# Side-chain swaps in a minibinder against MtbC1

The target was the methanogenic corrinoid protein MtbC1 from Oceanotoga, possibly a single domain of it. The binding site lay mainly on helices and loops near its C-terminus, where aromatic and aliphatic side chains mingle with charged ones.

Target sequence: MINFNTENKKLEKFEQFRDEYIKLIFNNELDRALKFILNLKKMNFSIKDIYLNVFRESLYKIGDMWENNEIDVGDEHYFSESTKIIMSHIFVNEFNHEENQKNIICGTIEGEYHEIGIKMISDLLYAEGFNINYLGTNVPIKSYMRFLNKNNFDAILISVTLKKNLDNLKKLVKSIKKEDNLKKMMVIVGGYPFYEDSNLYKKIGADFFGNDIEDIQFYLKYEKERNLKISLFFI

Starting 85-residue binder: SDDDIDSYSSPLVRRAARILKEASENGFGSVRSKSDKKSLLSSVMSQLRAEVLSDPSATDDDLDQIADLFLDFFKDLNEFFYARR

Predicted structure:
């Protein structure tokens, strides 16, 4: 149990870490930004804390700065790409993984190049023990279907950011739902359009929209067939 | 709805459905944060445990239906929560 004062102090620390991280990246000090993040790990902050409270919160702040015309798209791309480099270093060198969970495919829909959100979700699920097949960005619909037909998966997570790509997402989800051997697979969709219309995932034909990693984790771990006593992971 | 609840043959499933319906009607409007959402889920699960899941007459089919109802409640809560942002 976290008392109220302890939670406030933890939040203030992460705001300071977020701001220092942003400063280091924009000062073109990528090596120092990496060392800063590695020091947080040495201070016993978890990978999840770093991903959610430093990286994601930094990206939110960068997004606000862009919306307010304090930076332009080039600055936003530079920050995102720099963060992906650091995430990749941490993934290779700092993750521990015990594979004992469901098999998951992650990627973006055909035509979609916005990567960092689905990559963060993929990394955090991997850290939780999920077996992740990360296909990256702009994955053609037929390539998804080939990959799905060669292997057994418990879930697919598909990201879309630009509304123009929703038609491809709908086509992919429809193709998945037509296949008898894929009907048990959970279809989870996410991205900016689903923040604007929380009912859109039903119109697409998906099983769940994943706007938050904790909601995705809850949905993936909740087992209708195997948990007859209904246990919440949150308790 | 109450009509949909009456369509379930099991008394335990009907009781679970009423608990979940009341929680959505009375509780969704008070959920403003992720902490509020977690509190509502915990409260509902505690009530389901106390009033439904503790009953030794519950069949596996009852438990499967109740699990499906709870998952639908979770999805509805998420839709409500994110629609208000």
């Amino acid at each position: 149990m976290i008392n109220f004062n302890t939670e406030n102090k933890k939040l203030e620390k992460f705001e300071q870490f977020r701001d220092e991280y942003i400063k280091l990246i924009f000062n073109n000090e990528l090596d120092r930004a990496l060392k800063f993040i590695l020091n947080l790990k040495k201070m016993n902050f978890s990978i999840k804390d770093i991903y959610l409270n430093v990286f994601r919160e930094s990206l939110y702040k960068i997004g606000d700065m862009w919306e307010n015309n304090e930076i332009d798209v080039g600055d936003e791309h530079y920050f995102s790409e720099s963060t992906k480099i650091i995430m990749s270093h941490i993934f290779v060198n700092e993750f521990n993984h015990e594979e004992n969970q469901k098999n998951i495919i992650c990627g973006t829909i055909e035509g979609e190049y916005h990567e960092i959100g689905i990559k963060m979700i993929s990394d955090l699920l991997y850290a939780e023990g999920f077996n992740i097949n990360y296909l990256g960005t702009n994955v053609p619909i037929k390539s998804y279907m080939r990959f799905l037909n060669k292997n057994n998966f418990d879930a697919i997570l598909i990201s879309v950011t630009l509304k123009k790509n929703l038609d491809n997402l709908k086509k992919l989800v429809k193709s998945i739902k037509k296949e008898d051997n894929l009907k048990k697979m959970m279809v989870i969709v996410g991205g900016y359009p689903f923040y604007e219309d929380s009912n859109l995932y039903k119109k697409i034909g998906a099983d769940f929209f994943g706007n938050d990693i904790e909601d995705i984790q809850f949905y993936l771990k909740y087992e209708k067939e195997r948990n007859l006593k209904i246990s919440l992971f949150f308790i | 709805s109450d009509d949909d609840i009456d369509s379930y043959s099991s008394p335990l499933v009907r009781r679970a459905a009423r608990i979940l319906k009341e929680a959505s009607e009375n509780g969704f409007g008070s959920v403003r944060s992720k902490s509020d959402k977690k509190s509502l889920l915990s409260s509902v699960m505690s009530q389901l445990r106390a009033e439904v899941l503790s009953d030794p007459s519950a069949t596996d089919d009852d438990l499967d239906q109740i699990a499906d109802l709870f998952l639908d409640f979770f999805k509805d809560l998420n839709e409500f929560f994110y629609a208000r942002r």

All structures and outcomes were computed by structure prediction, and none was confirmed by experiment. Each design was made from the best design so far and compared with it. Swapped residues belong to the binder, as do the numbered helices; their contact partners, R56 and residues from 186 onward, belong to the target.

## The middle and end of helix 3

The first design combined S42V, D60S and Y82K. S42 and D60 had no lasting target contact, whereas Y82, late in helix 3, lay against Y195, F209 and N211 and hydrogen-bonded to D215. Computed binding went down sharply, and no reliable pose emerged. Loss of the aromatic ring was the likeliest cause, although it was not tested alone.

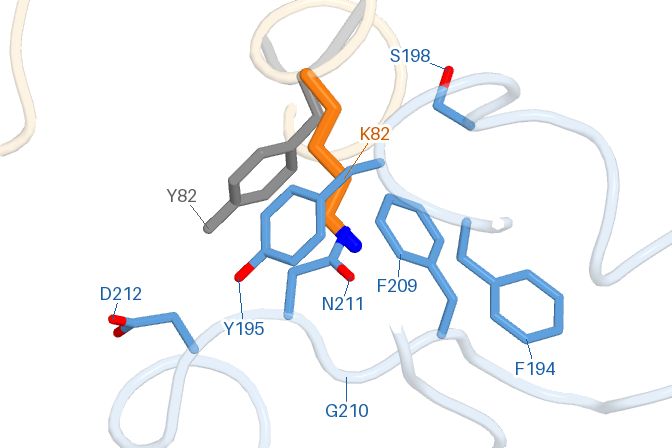
Y82K, laid onto the earlier pose, near Y195, F209 and N211, with the old side chain gray, the new one orange and target residues blue. In every panel, a dashed line is a polar contact in that particular model; some don't hold up in repeat predictions, and the text doesn't count them.

Next came N26D, L71I and A83S. N26 sat away from the target, L71 rested on Y219 and Y222 midway along helix 3, and A83 grazed S198. The swaps were predicted to be tolerated, with no clear gain, and were not kept. Contacts were unchanged, suggesting that either aliphatic isomer suited the two tyrosines.

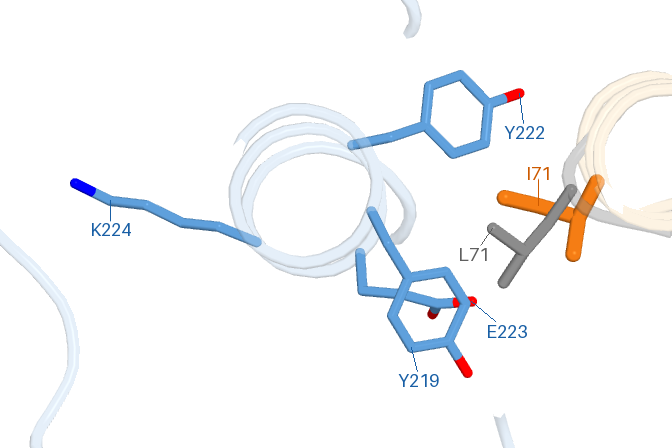
L71I beside target Y219 and Y222.

K38L changed a helix 2 residue with no steady partner, while Y82R replaced the ring lying on Y195 and F209. This design was far inferior by the score and could not be placed confidently. Arginine, like lysine, may have been a poor substitute on that aromatic surface.

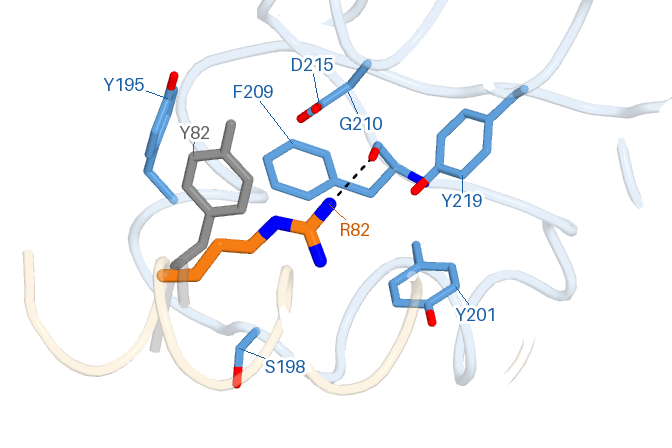
Y82R near target Y195, F209 and D215.

Y82R was then paired with G29S, at a helix 1 position off the interface. Predicted affinity decreased, though less steeply, and the pose was again uncertain. The recurring loss with different companion swaps pointed toward position 82.

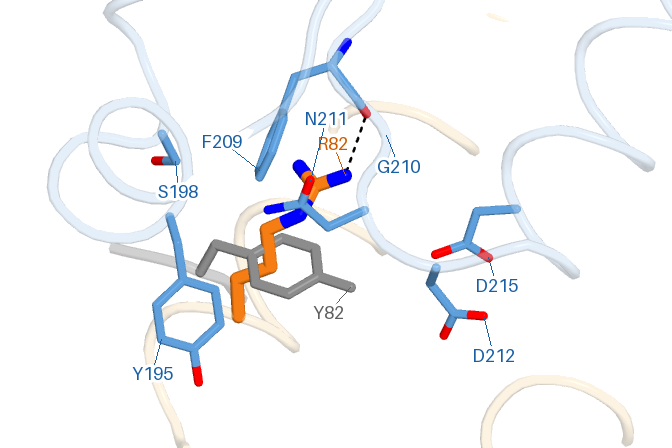
Y82R with target Y195, F209 and N211.

Another design carried L53E, A67G and E79S. L53 brushed K229, and the backbone of A67 hydrogen-bonded to Y222. E79 made a backbone hydrogen bond to S198, packed and hydrogen-bonded with Y201, and formed a salt bridge with K202. The combination was predicted to bind more tightly and became the best design so far. G67 and S79 retained the backbone bonds, but the Y201 and K202 contacts vanished and E53 had no steady partner. The contacts did not explain the gain.

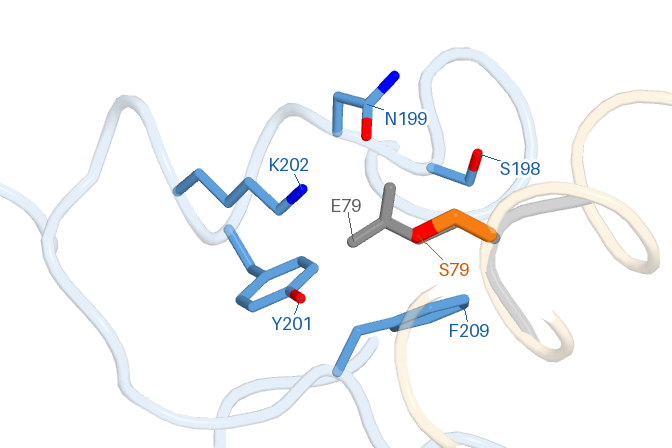
E79S beside target S198, Y201 and K202.

## The paired faces of helices 2 and 3

R49Q, D68N and F70R were tried together. R49, on helix 2, lightly touched L228 and S231; on helix 3, D68 formed a salt bridge with K224 and F70 packed against F218 and Y222. Computed binding went down. Q49 reached L232, but N68 only grazed R226, and R70 only skimmed Y222, L228 and S231. Losing the ion pair or putting a charge in a hydrophobic patch could each have been responsible.

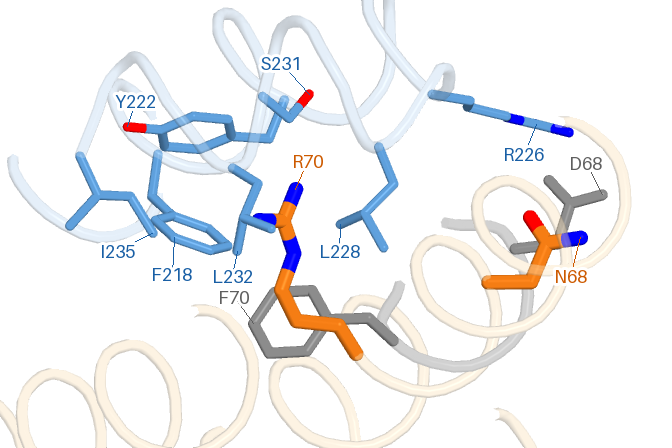
F70R and D68N near target F218, Y222 and R226.

M45N and N78D altered two lightly engaged residues: M45 of helix 2, next to S231, and N78 of helix 3, next to F208 and D215. The pair was predicted to be damaging. N45 hydrogen-bonded to N227, and binder D76 gained a salt bridge with K202. However, D78 pressed against F208 and the like-charged D215, and that repulsion may have outweighed the new bonds.

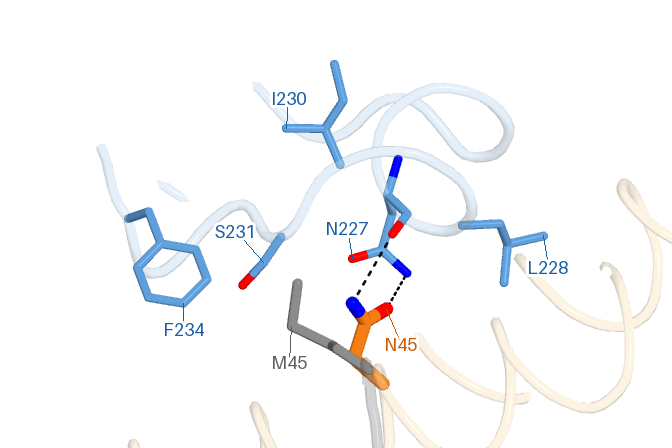
M45N near target N227, L228 and S231.

The next swaps were K34H and D64G. K34, early in helix 2, formed a salt bridge with D212 despite lying near the positive R56, and D64 just reached K224. Predicted affinity decreased. H34 packed on D212 without the salt bridge, G64 lost contact, and binder F74 gained Y219. A weaker charge pairing or a helix loosened by glycine could account for the result.

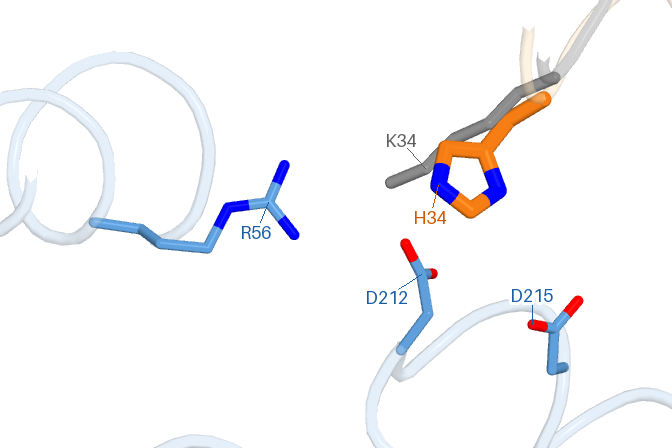
K34H with target R56, D212 and D215.

I66T changed a helix 3 residue with no steady target contact, and S79N changed the one whose backbone bonded to S198. This design was inferior by the score. T66 remained unengaged, while N79 lost the hydrogen bond and made only glancing contact with S198, N199, Y201 and K202. The larger amide may have fitted less well, or threonine may have disturbed the binder's own packing.

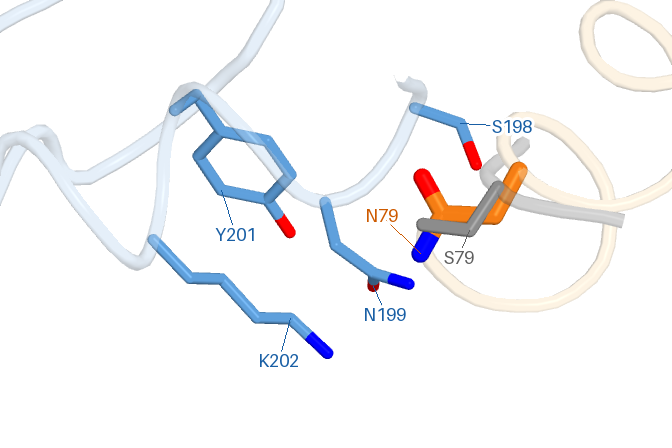
S79N near target S198, N199, Y201 and K202.

M45G, F70D and L71Y together replaced the methionine near S231 and the two residues covering F218, Y219 and Y222. Computed binding fell steeply, leaving no trustworthy pose. A carboxylate facing aromatic rings, a bulkier neighbor and a glycine within a helix were all plausible liabilities.

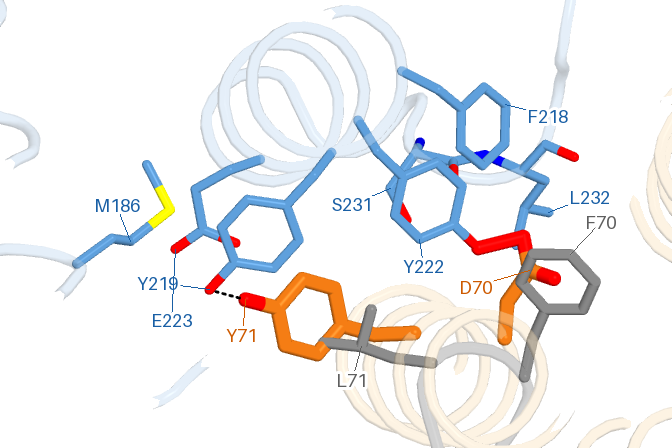
L71Y and F70D near target F218, Y219 and Y222.

A further design combined M45R, F74L and S79Y. M45 grazed S231, S79 bonded to S198, and F74, in helix 3, lay against F208, D215 and F218. It was predicted to bind much more weakly, and its placement was unresolved. Leucine may have underfilled the space between the target's phenylalanines, but the added charge at 45 and bulk at 79 could also have contributed.

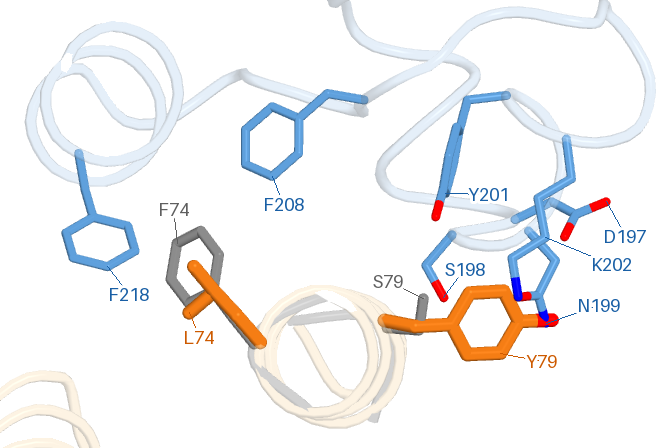
F74L and S79Y, laid onto the earlier pose, near target F208, F218 and S198.

R49S and F70V shortened the arginine brushing L228 and S231 and the phenylalanine resting on F218 and Y222. Predicted affinity increased, and both swaps were carried forward. S49 packed on L228 and V70 on Y222. In helix 2, L41 now met F218 and L232, and M45 met Y222. The smaller side chains apparently let that helix settle closer, with valine preserving the nonpolar character that arginine and aspartate had lacked at 70.

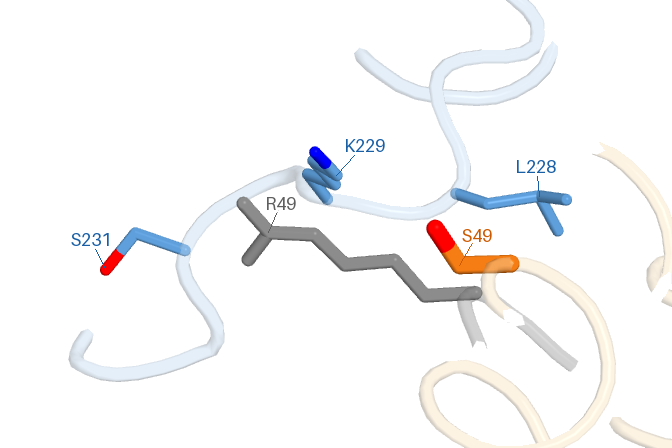
R49S beside target L228, K229 and S231.

L71I returned, this time with N78T. L71 lay against Y219, Y222 and E223, while N78 made only slight contact with F208 and D215. The design was superior by the score and became the best design so far. I71 kept the same partners, T78 packed on F208 and F209, and S79 added a hydrogen bond to the S198 backbone, although Y82 lost its bond to D215. Since L71I had been part of a neutral design earlier, threonine's methyl group against the rings was the likelier source of the gain, though this was not isolated.

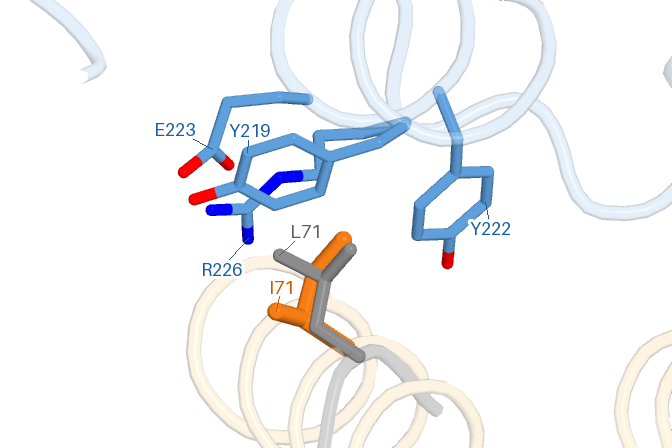
L71I with target Y219, Y222 and E223.

## The loop, helix 2 and the end of helix 3

R32K and S33T changed loop residues that had no persistent contact with the target. Computed binding was essentially unchanged, and the swaps were not retained. Both were conservative, and neither new side chain engaged the target.

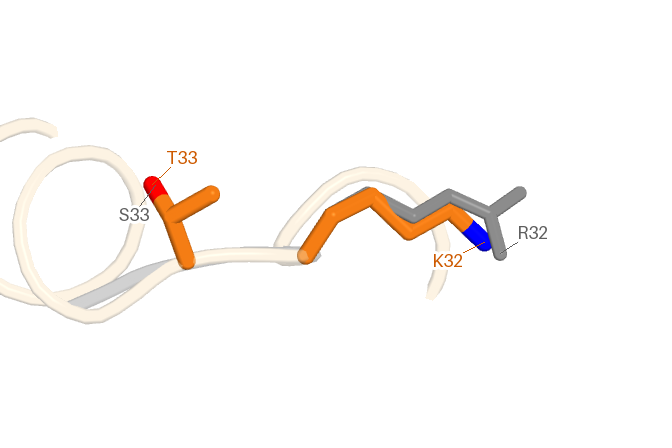
R32K and S33T, with no target residue close enough to be drawn.

L41T and M45F followed in helix 2, where L41 packed on F218 and L232, and M45 on F218, Y222 and L228. The pair was predicted to be severely damaging. F45 kept the methionine's partners, but T41 lost its contacts. The shorter, more polar threonine was the clearer suspect, although a rigid ring at 45 might also have held the helix away.

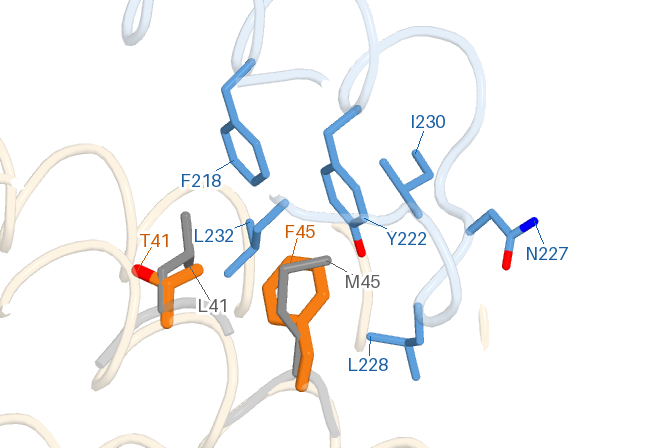
M45F and L41T near target F218, Y222, L228 and L232.

M45N was combined with Y82R, replacing the methionine on F218, Y222 and L228 and the tyrosine on Y195 and F209. Predicted affinity decreased greatly, and no dependable pose was found. Both swaps put polar groups on largely hydrophobic surfaces, which probably weakened two separate parts of the interface.

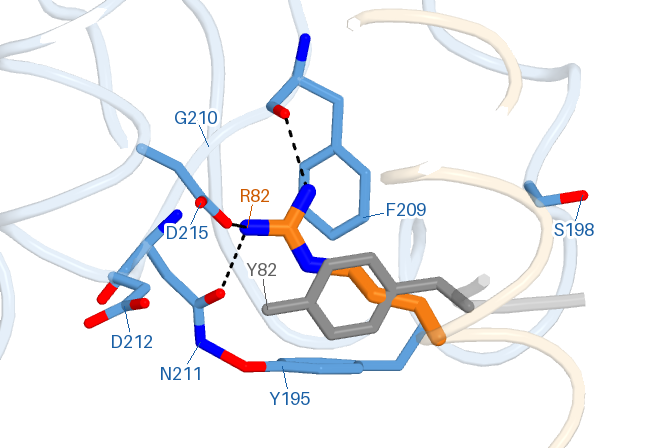
Y82R near target Y195, F209 and D215.

S35L, at a helix 2 position without a steady partner, was also tried with Y82R, again removing the ring from Y195 and F209. Computed binding went down markedly. L35 reached F233, and R82 retained both aromatic partners while forming a salt bridge with D215. However, T78 lost F209 and S79 lost its hydrogen bonds to S198, suggesting that the new contacts came at the cost of displacing the end of helix 3.

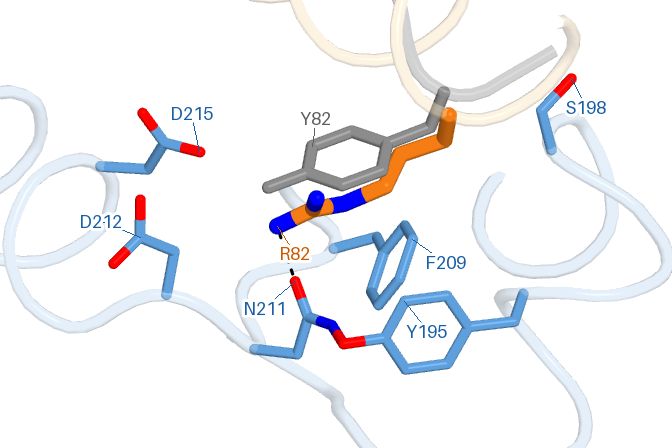
Y82R with target Y195, S198, F209 and D215.

## The complete interface

The best design overall carried R49S, L53E, A67G, F70V, L71I, N78T and E79S. It was predicted to bind far more tightly than the starting design, with a confidently modelled interface.

Final sequence: SDDDIDSYSSPLVRRAARILKEASENGFGSVRSKSDKKSLLSSVMSQLSAEVESDPSATDDDLDQIGDLVIDFFKDLTSFFYARR

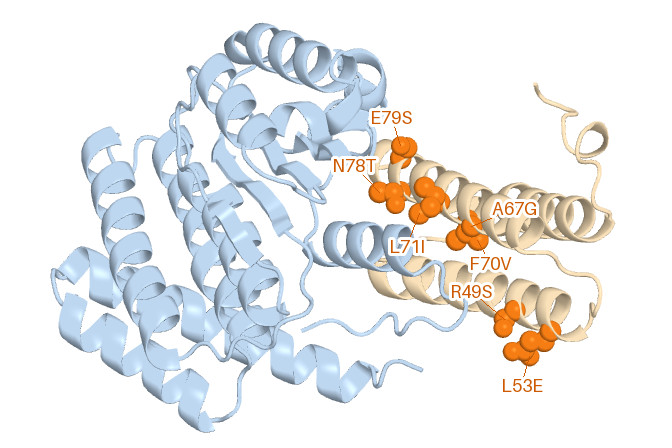
The whole final complex, with the target pale blue, the binder pale orange and side chains that differ from the start as orange spheres.

The predictions favored a continuous hydrophobic face across binder helices 2 and 3. L41 and M45 covered target F218, Y222, L228 and L232, while V70 and I71 supplied aliphatic packing around Y219 and Y222. Aromatic residues were favored at 74, against F208 and F218, and at 82, against Y195 and F209. Small side chains suited the positions between and beside these: serine at 49 by L228, threonine at 78 on F208 and F209, and serine at 79 bonding to S198.

Complementary charges lined the final model's edges. Binder K34, K37 and K38 paired with target D212, D215 and E214, and binder E53 and D68 with K229 and R226, though none of these pairs was tested alone.

Because swaps came in groups, the cautions are inferences. The predictions most consistently disfavored a basic residue in place of Y82 and any replacement tried for M45. They also argued against charge at 70, an acid at 78 near D215, larger residues at 79, and shortening L41 or F74.